Student: The target is a KTSC domain-containing protein from a candidate division KSB1 bacterium. Its sequence is: MASAILETKIERQPLKSHKLVSAGYDSDTWTFEVELKNGKVFQYYGVPEYIYKLFEEEDAKARFFDEYIKDAGYSFSQVD

The starting antibody Fv is: VH: QVQLQQPGTELVNPGASLKMSCKTSGYTFTNHWMHWVKQTPGQGLEWIGAINPYDGDTSYSQKFKGKATLTTDTSSSTAYMQLSSLTSEDSAVYYCARIDLLSLDYWGQGTSVTVSS VL: QIVLTQSPSSLAVSVGEKVTLSCKSSQSNPPPLILLLLLAWYQQKSGRSPKLLLHWGSVRASGVPDRFTGSGSGTDFTLTISSVKAEDLAVYYCQQLHKMRITFGGGTKLEIK

Where does it sit on the target?

Tutor: Numbering sequentially along each chain, the heavy chain meets the target's loop and strand from Ala72 to Gln78. The light chain covers a largely hydrophobic patch including target Pro48, Tyr50, Ile51 and Tyr68. All structures and outcomes here are computed, not measured.

Student: What does heavy-chain Leu102Pro do?

Tutor: It is predicted to bind far more weakly than the start. In CDR-H3, leucine rests against target Ala72, Gly73 and Tyr74 and forms a backbone hydrogen bond with Gly73. Proline lacks an amide hydrogen and restricts the backbone, which may disrupt that pairing, but the variant has no reliable pose to inspect.

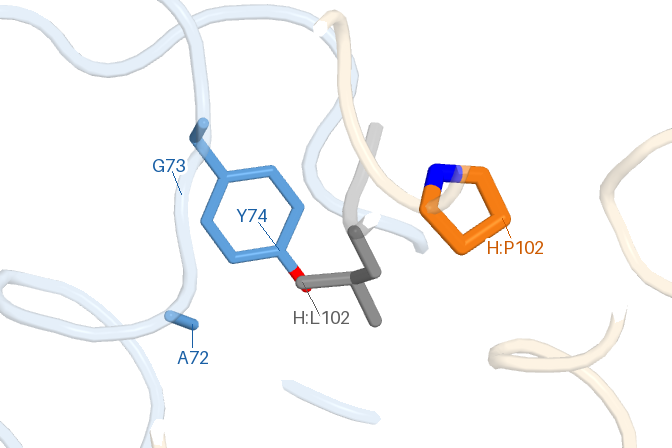
Heavy-chain Leu102Pro beside target Ala72, Gly73 and Tyr74, with the old side chain gray, the new one orange and target residues blue. Each close-up shows one of several predicted models, with close polar atoms joined by dashes; the description keeps to bonds found in a majority of the models.

Student: And light-chain Pro30Trp?

Tutor: It ranks lower than the start. This CDR-L1 proline only grazes target Tyr68, whereas tryptophan packs against it. The added contact doesn't explain the loss; perhaps proline helps shape the loop.

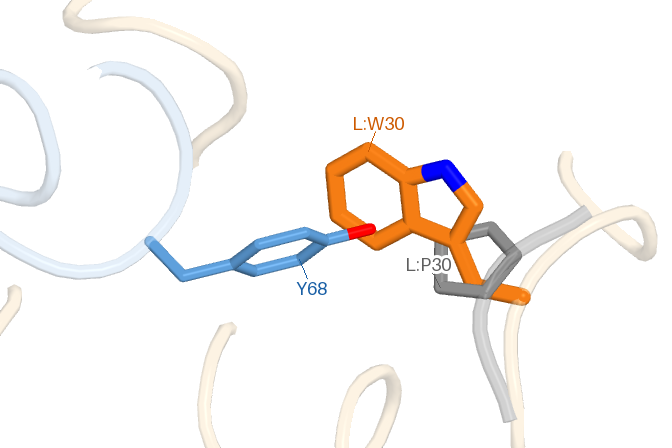
Light-chain Pro30Trp beside target Tyr68.

Student: What about heavy-chain Asn31Arg + light-chain Ile34Val?

Tutor: Predicted affinity is higher, making this the running best. In CDR-H1, arginine keeps the backbone pairing with target Phe76 and contact with Phe76 and Ser77, but loses asparagine's side-chain hydrogen bond. In CDR-L1, the smaller valine trades target Leu54 for Tyr50 while retaining Ile51 and Tyr68. Light-chain Met100 loses contact with target Ala72. Neither mutation can be credited alone.

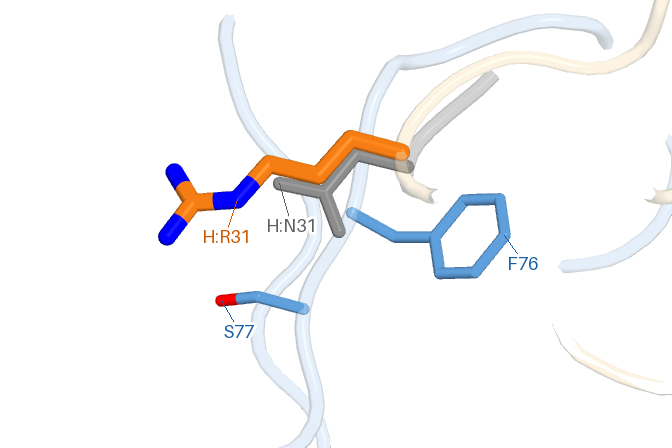
Heavy-chain Asn31Arg beside target Phe76 and Ser77.

Student: With that pair kept, how does light-chain Pro31His fare?

Tutor: It ranks about the same and isn't kept. Proline skims target Tyr50 and Leu54, while histidine settles against Leu54. Nearby, light-chain Asn29 gains a hydrogen bond to target Tyr68 as light-chain Pro30 loses its packing there, so the changes may cancel.

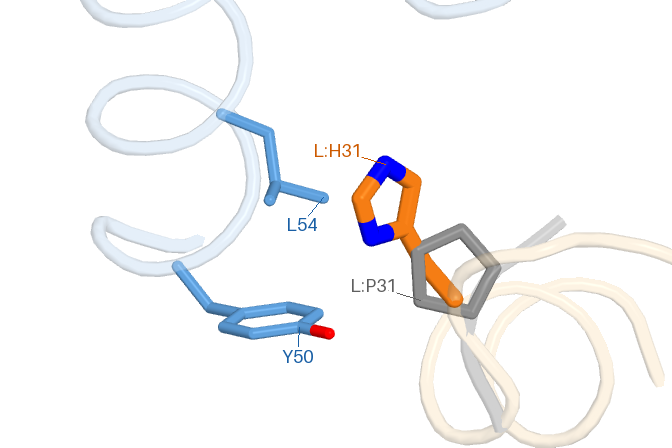
Light-chain Pro31His beside target Tyr50 and Leu54.

Student: What happens with light-chain Leu33Asp?

Tutor: It is predicted to weaken binding greatly. Both side chains reach target Tyr50 from CDR-L1, and light-chain Met100 even gains contact with target Gly73. The likely cost is stripping water from a charged group to place it against an aromatic ring.

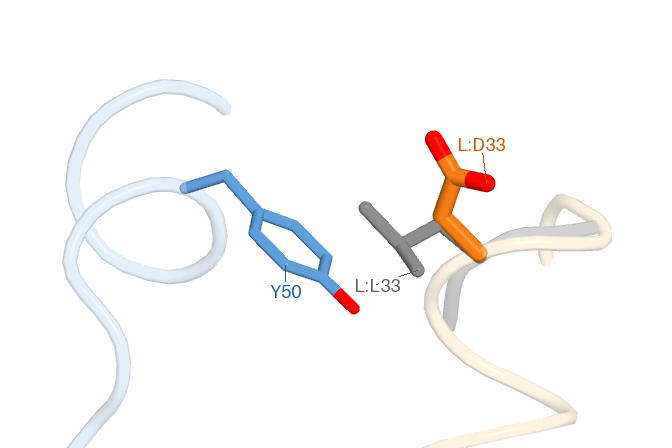
Light-chain Leu33Asp beside target Tyr50.

Student: And light-chain Leu33His?

Tutor: That also ranks far lower than the running best. Histidine gives up target Tyr50 and only brushes Leu54, while light-chain Leu37 loses target Pro48. Both replacements suggest that this spot prefers a nonpolar side chain, and leucine stays.

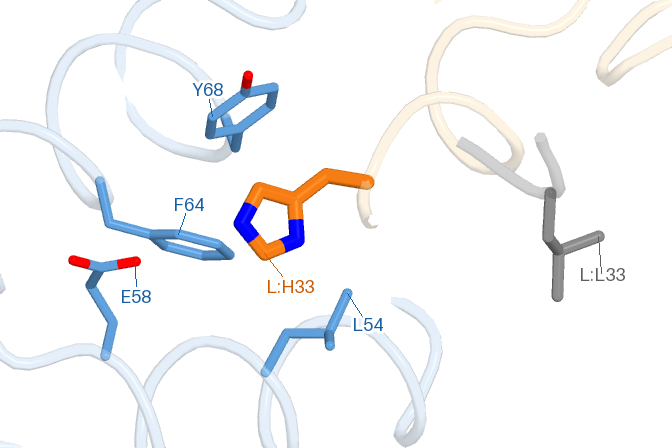
Light-chain Leu33His, with the old binder laid onto the new pose, near target Leu54, Glu58, Phe64 and Tyr68.

Student: How about heavy-chain Trp33His?

Tutor: This variant is predicted to bind more tightly and becomes the running best. The CDR-H1 tryptophan has only glancing contact with target Lys70, Asp71 and Phe76, whereas histidine lies against Asp71 and Phe76. The smaller polar ring may fit this partly charged surface better, even though heavy-chain Asp57 now sits near the like-charged target Asp71.

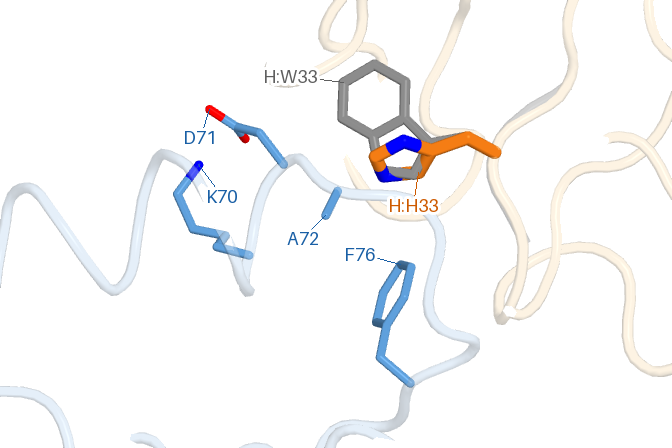
Heavy-chain Trp33His beside target Lys70, Asp71, Ala72 and Phe76.

Student: What comes of heavy-chain Asn52Ala + Leu101Met?

Tutor: Predicted affinity is lower, so both are dropped. In CDR-H2, alanine loses asparagine's faint touch on target Phe76, and heavy-chain His33 also loses its packing there. In CDR-H3, methionine keeps the backbone bond to target Gly73 but not leucine's contact with Gly46. Either mutation could be responsible.

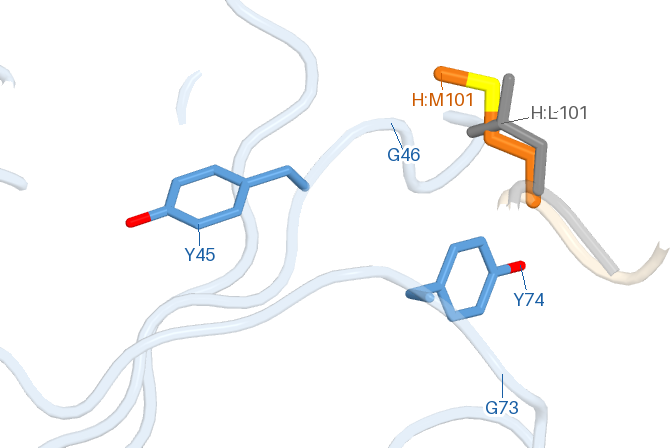
Heavy-chain Leu101Met beside target Tyr45, Gly46, Gly73 and Tyr74.

Student: And heavy-chain Leu101Thr + light-chain Leu37Ser?

Tutor: The pair is predicted to bind far more weakly. Threonine holds the backbone bond to target Gly73 and exchanges Gly46 for Tyr74. In CDR-L1, serine abandons leucine's contacts with target Pro48 and Ile51. Heavy-chain Asp100 loses its hydrogen bond to target Ser75, and heavy-chain His33 leaves target Asp71, although light-chain Lys99 gains a salt bridge to target Glu67. Uncovering hydrophobic surface plausibly contributes, but the mutations' effects can't be separated.

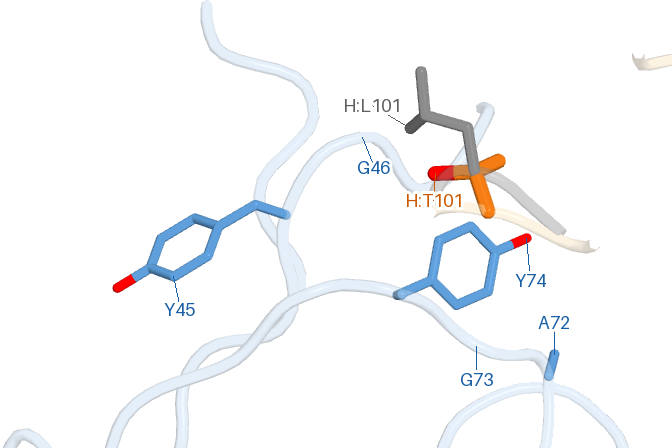
Heavy-chain Leu101Thr beside target Gly46, Gly73 and Tyr74.

Student: What does light-chain Met100Phe change?

Tutor: Predicted affinity is essentially unchanged, so methionine stays. Either residue in CDR-L3 leans on target Asp71 and pairs with its backbone, an interaction that may depend little on the side chain.

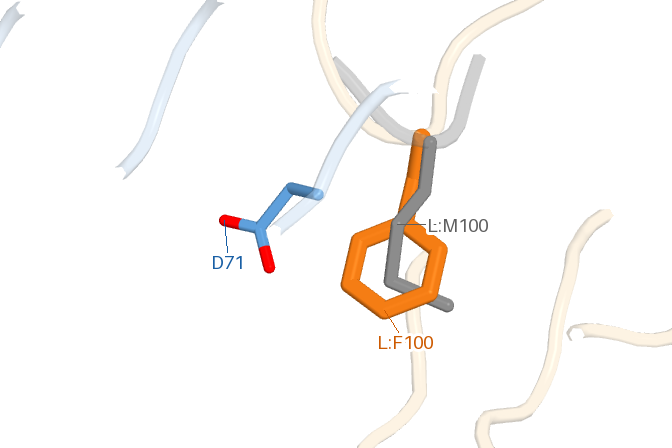
Light-chain Met100Phe beside target Asp71.

Student: What about heavy-chain Leu102Val?

Tutor: It is predicted to strengthen binding and joins the running best. Valine keeps the backbone bond to target Gly73 and contact with Tyr74, but sheds leucine's packing against Ala72 and Gly73. Light-chain Trp56 now reaches target Tyr74, while heavy-chain His33 loses target Asp71. A shorter side chain may let neighbours settle closer while preserving the amide hydrogen that proline lacks.

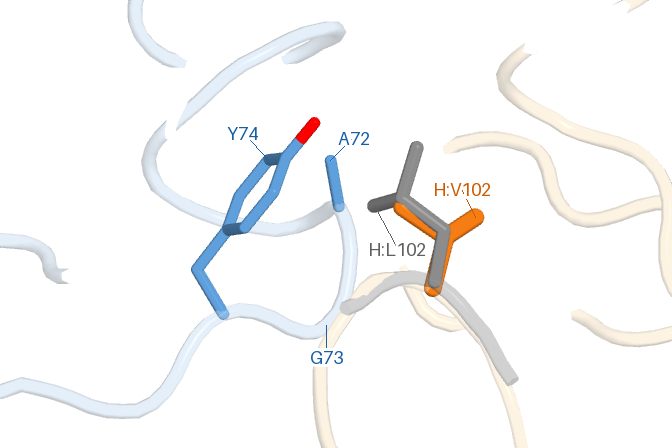
Heavy-chain Leu102Val beside target Ala72, Gly73 and Tyr74.

Student: How does heavy-chain Arg31Ile fare?

Tutor: It ranks far lower, so arginine stays. The backbone bond and packing with target Phe76 survive, but isoleucine touches Ser75 instead of Ser77, and light-chain Trp56 loses target Tyr74. A branched hydrophobic residue may suit this strand edge less than polar arginine or asparagine, though the contacts hardly explain so large a drop.

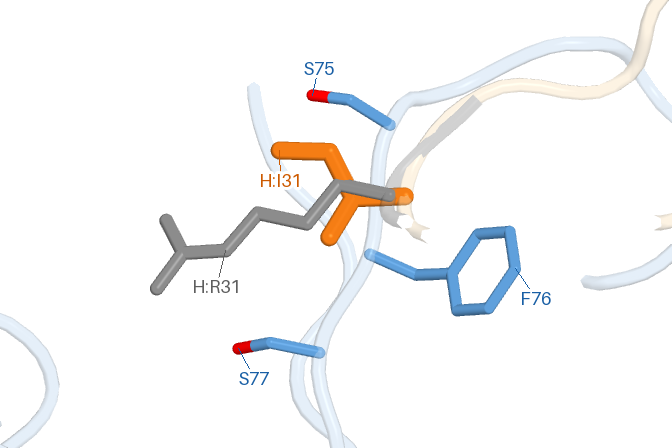
Heavy-chain Arg31Ile beside target Ser75, Phe76 and Ser77.

Student: And light-chain Leu37Ile?

Tutor: It ranks about level with the running best and isn't adopted. Both isomers cover target Pro48 and Ile51, suggesting that either hydrophobic shape serves, although light-chain Trp56 loses target Tyr74.

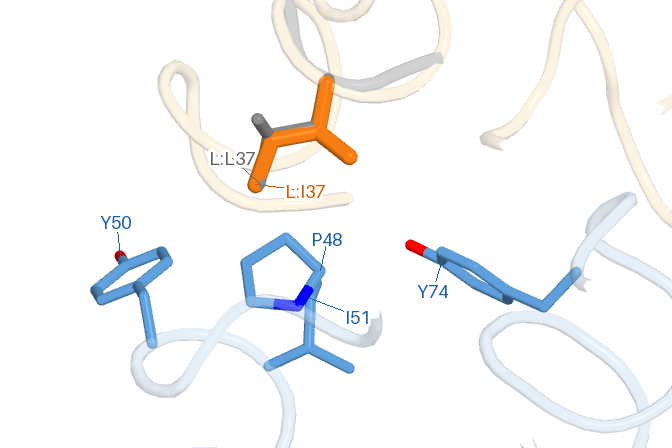
Light-chain Leu37Ile beside target Pro48, Tyr50, Ile51 and Tyr74.

Student: What happens with heavy-chain Asn52Arg + light-chain Leu33Ala?

Tutor: Together they are predicted to weaken binding. Arginine makes fuller contact with target Phe76 than asparagine does, but brings positive charge near target Lys70, and heavy-chain His33 loses its hold on that phenylalanine. Alanine still meets target Tyr50, with less nonpolar surface to offer than leucine. Repulsion, reduced packing or both could be responsible.

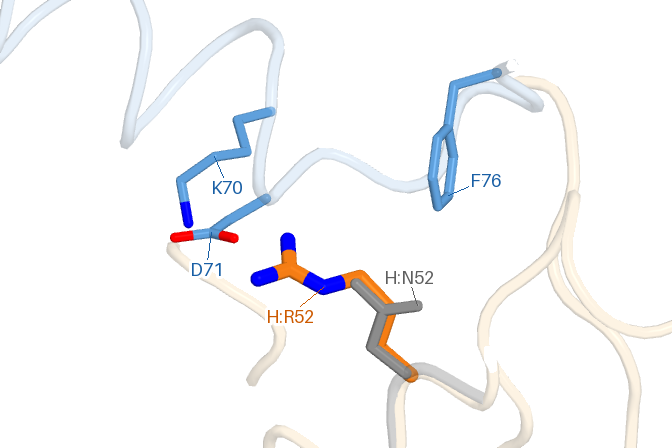
Heavy-chain Asn52Arg beside target Lys70, Asp71 and Phe76.

Student: How about heavy-chain Asp100Asn + light-chain Leu97Arg?

Tutor: This variant is predicted to bind more weakly. In CDR-H3, asparagine loses aspartate's hydrogen bond to the backbone of target Ser75. In CDR-L3, arginine keeps leucine's contact with target Ala72 and adds hydrogen bonds to the Asp71 and Ala72 backbone. Light-chain Trp56 loses target Tyr74. The new bonds apparently don't offset the costs, but neither mutation is tested alone.

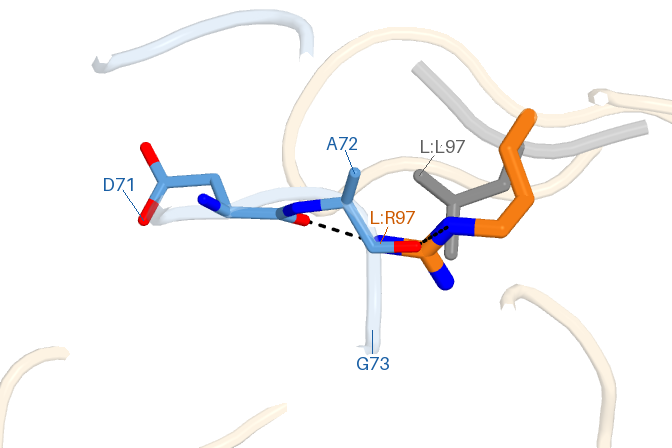
Light-chain Leu97Arg beside target Asp71, Ala72 and Gly73.

Student: Which design comes out best overall?

Tutor: The one carrying heavy-chain Asn31Arg + Trp33His + Leu102Val and light-chain Ile34Val. It ranks far higher than the start, and its interface is predicted with confidence. Its sequence is: VH: QVQLQQPGTELVNPGASLKMSCKTSGYTFTRHHMHWVKQTPGQGLEWIGAINPYDGDTSYSQKFKGKATLTTDTSSSTAYMQLSSLTSEDSAVYYCARIDLVSLDYWGQGTSVTVSS VL: QIVLTQSPSSLAVSVGEKVTLSCKSSQSNPPPLVLLLLLAWYQQKSGRSPKLLLHWGSVRASGVPDRFTGSGSGTDFTLTISSVKAEDLAVYYCQQLHKMRITFGGGTKLEIK

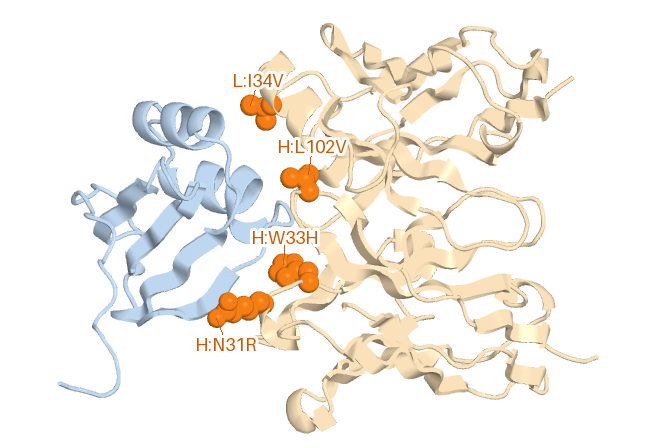
The final complex, with the target pale blue, the binder pale orange and side chains that differ from the start as orange spheres.

Student: So what does this target want from a binder?

Tutor: The predictions favor backbone pairing supported by well-fitted side chains. Heavy-chain Arg31 pairs with target Phe76, heavy-chain Leu101 and Val102 with target Gly73, and light-chain Met100 with target Asp71. On the heavy chain, they favor arginine over isoleucine at 31, histidine over tryptophan at 33, compact valine at 102 and, less certainly, aspartate at 100 facing target Ser75.

On the light chain, they favor leucine at 33 against target Tyr50, and leucine or isoleucine at 37 over target Pro48 and Ile51. Heavy-chain Tyr54 and light-chain Trp56 supply aromatic packing, though no variant tests them.

The predictions argue against proline at heavy-chain 102, tryptophan at light-chain 30, and charged or polar residues at light-chain 33. More tentatively, they also disfavor a small polar residue at light-chain 37 and positive charge beside target Lys70.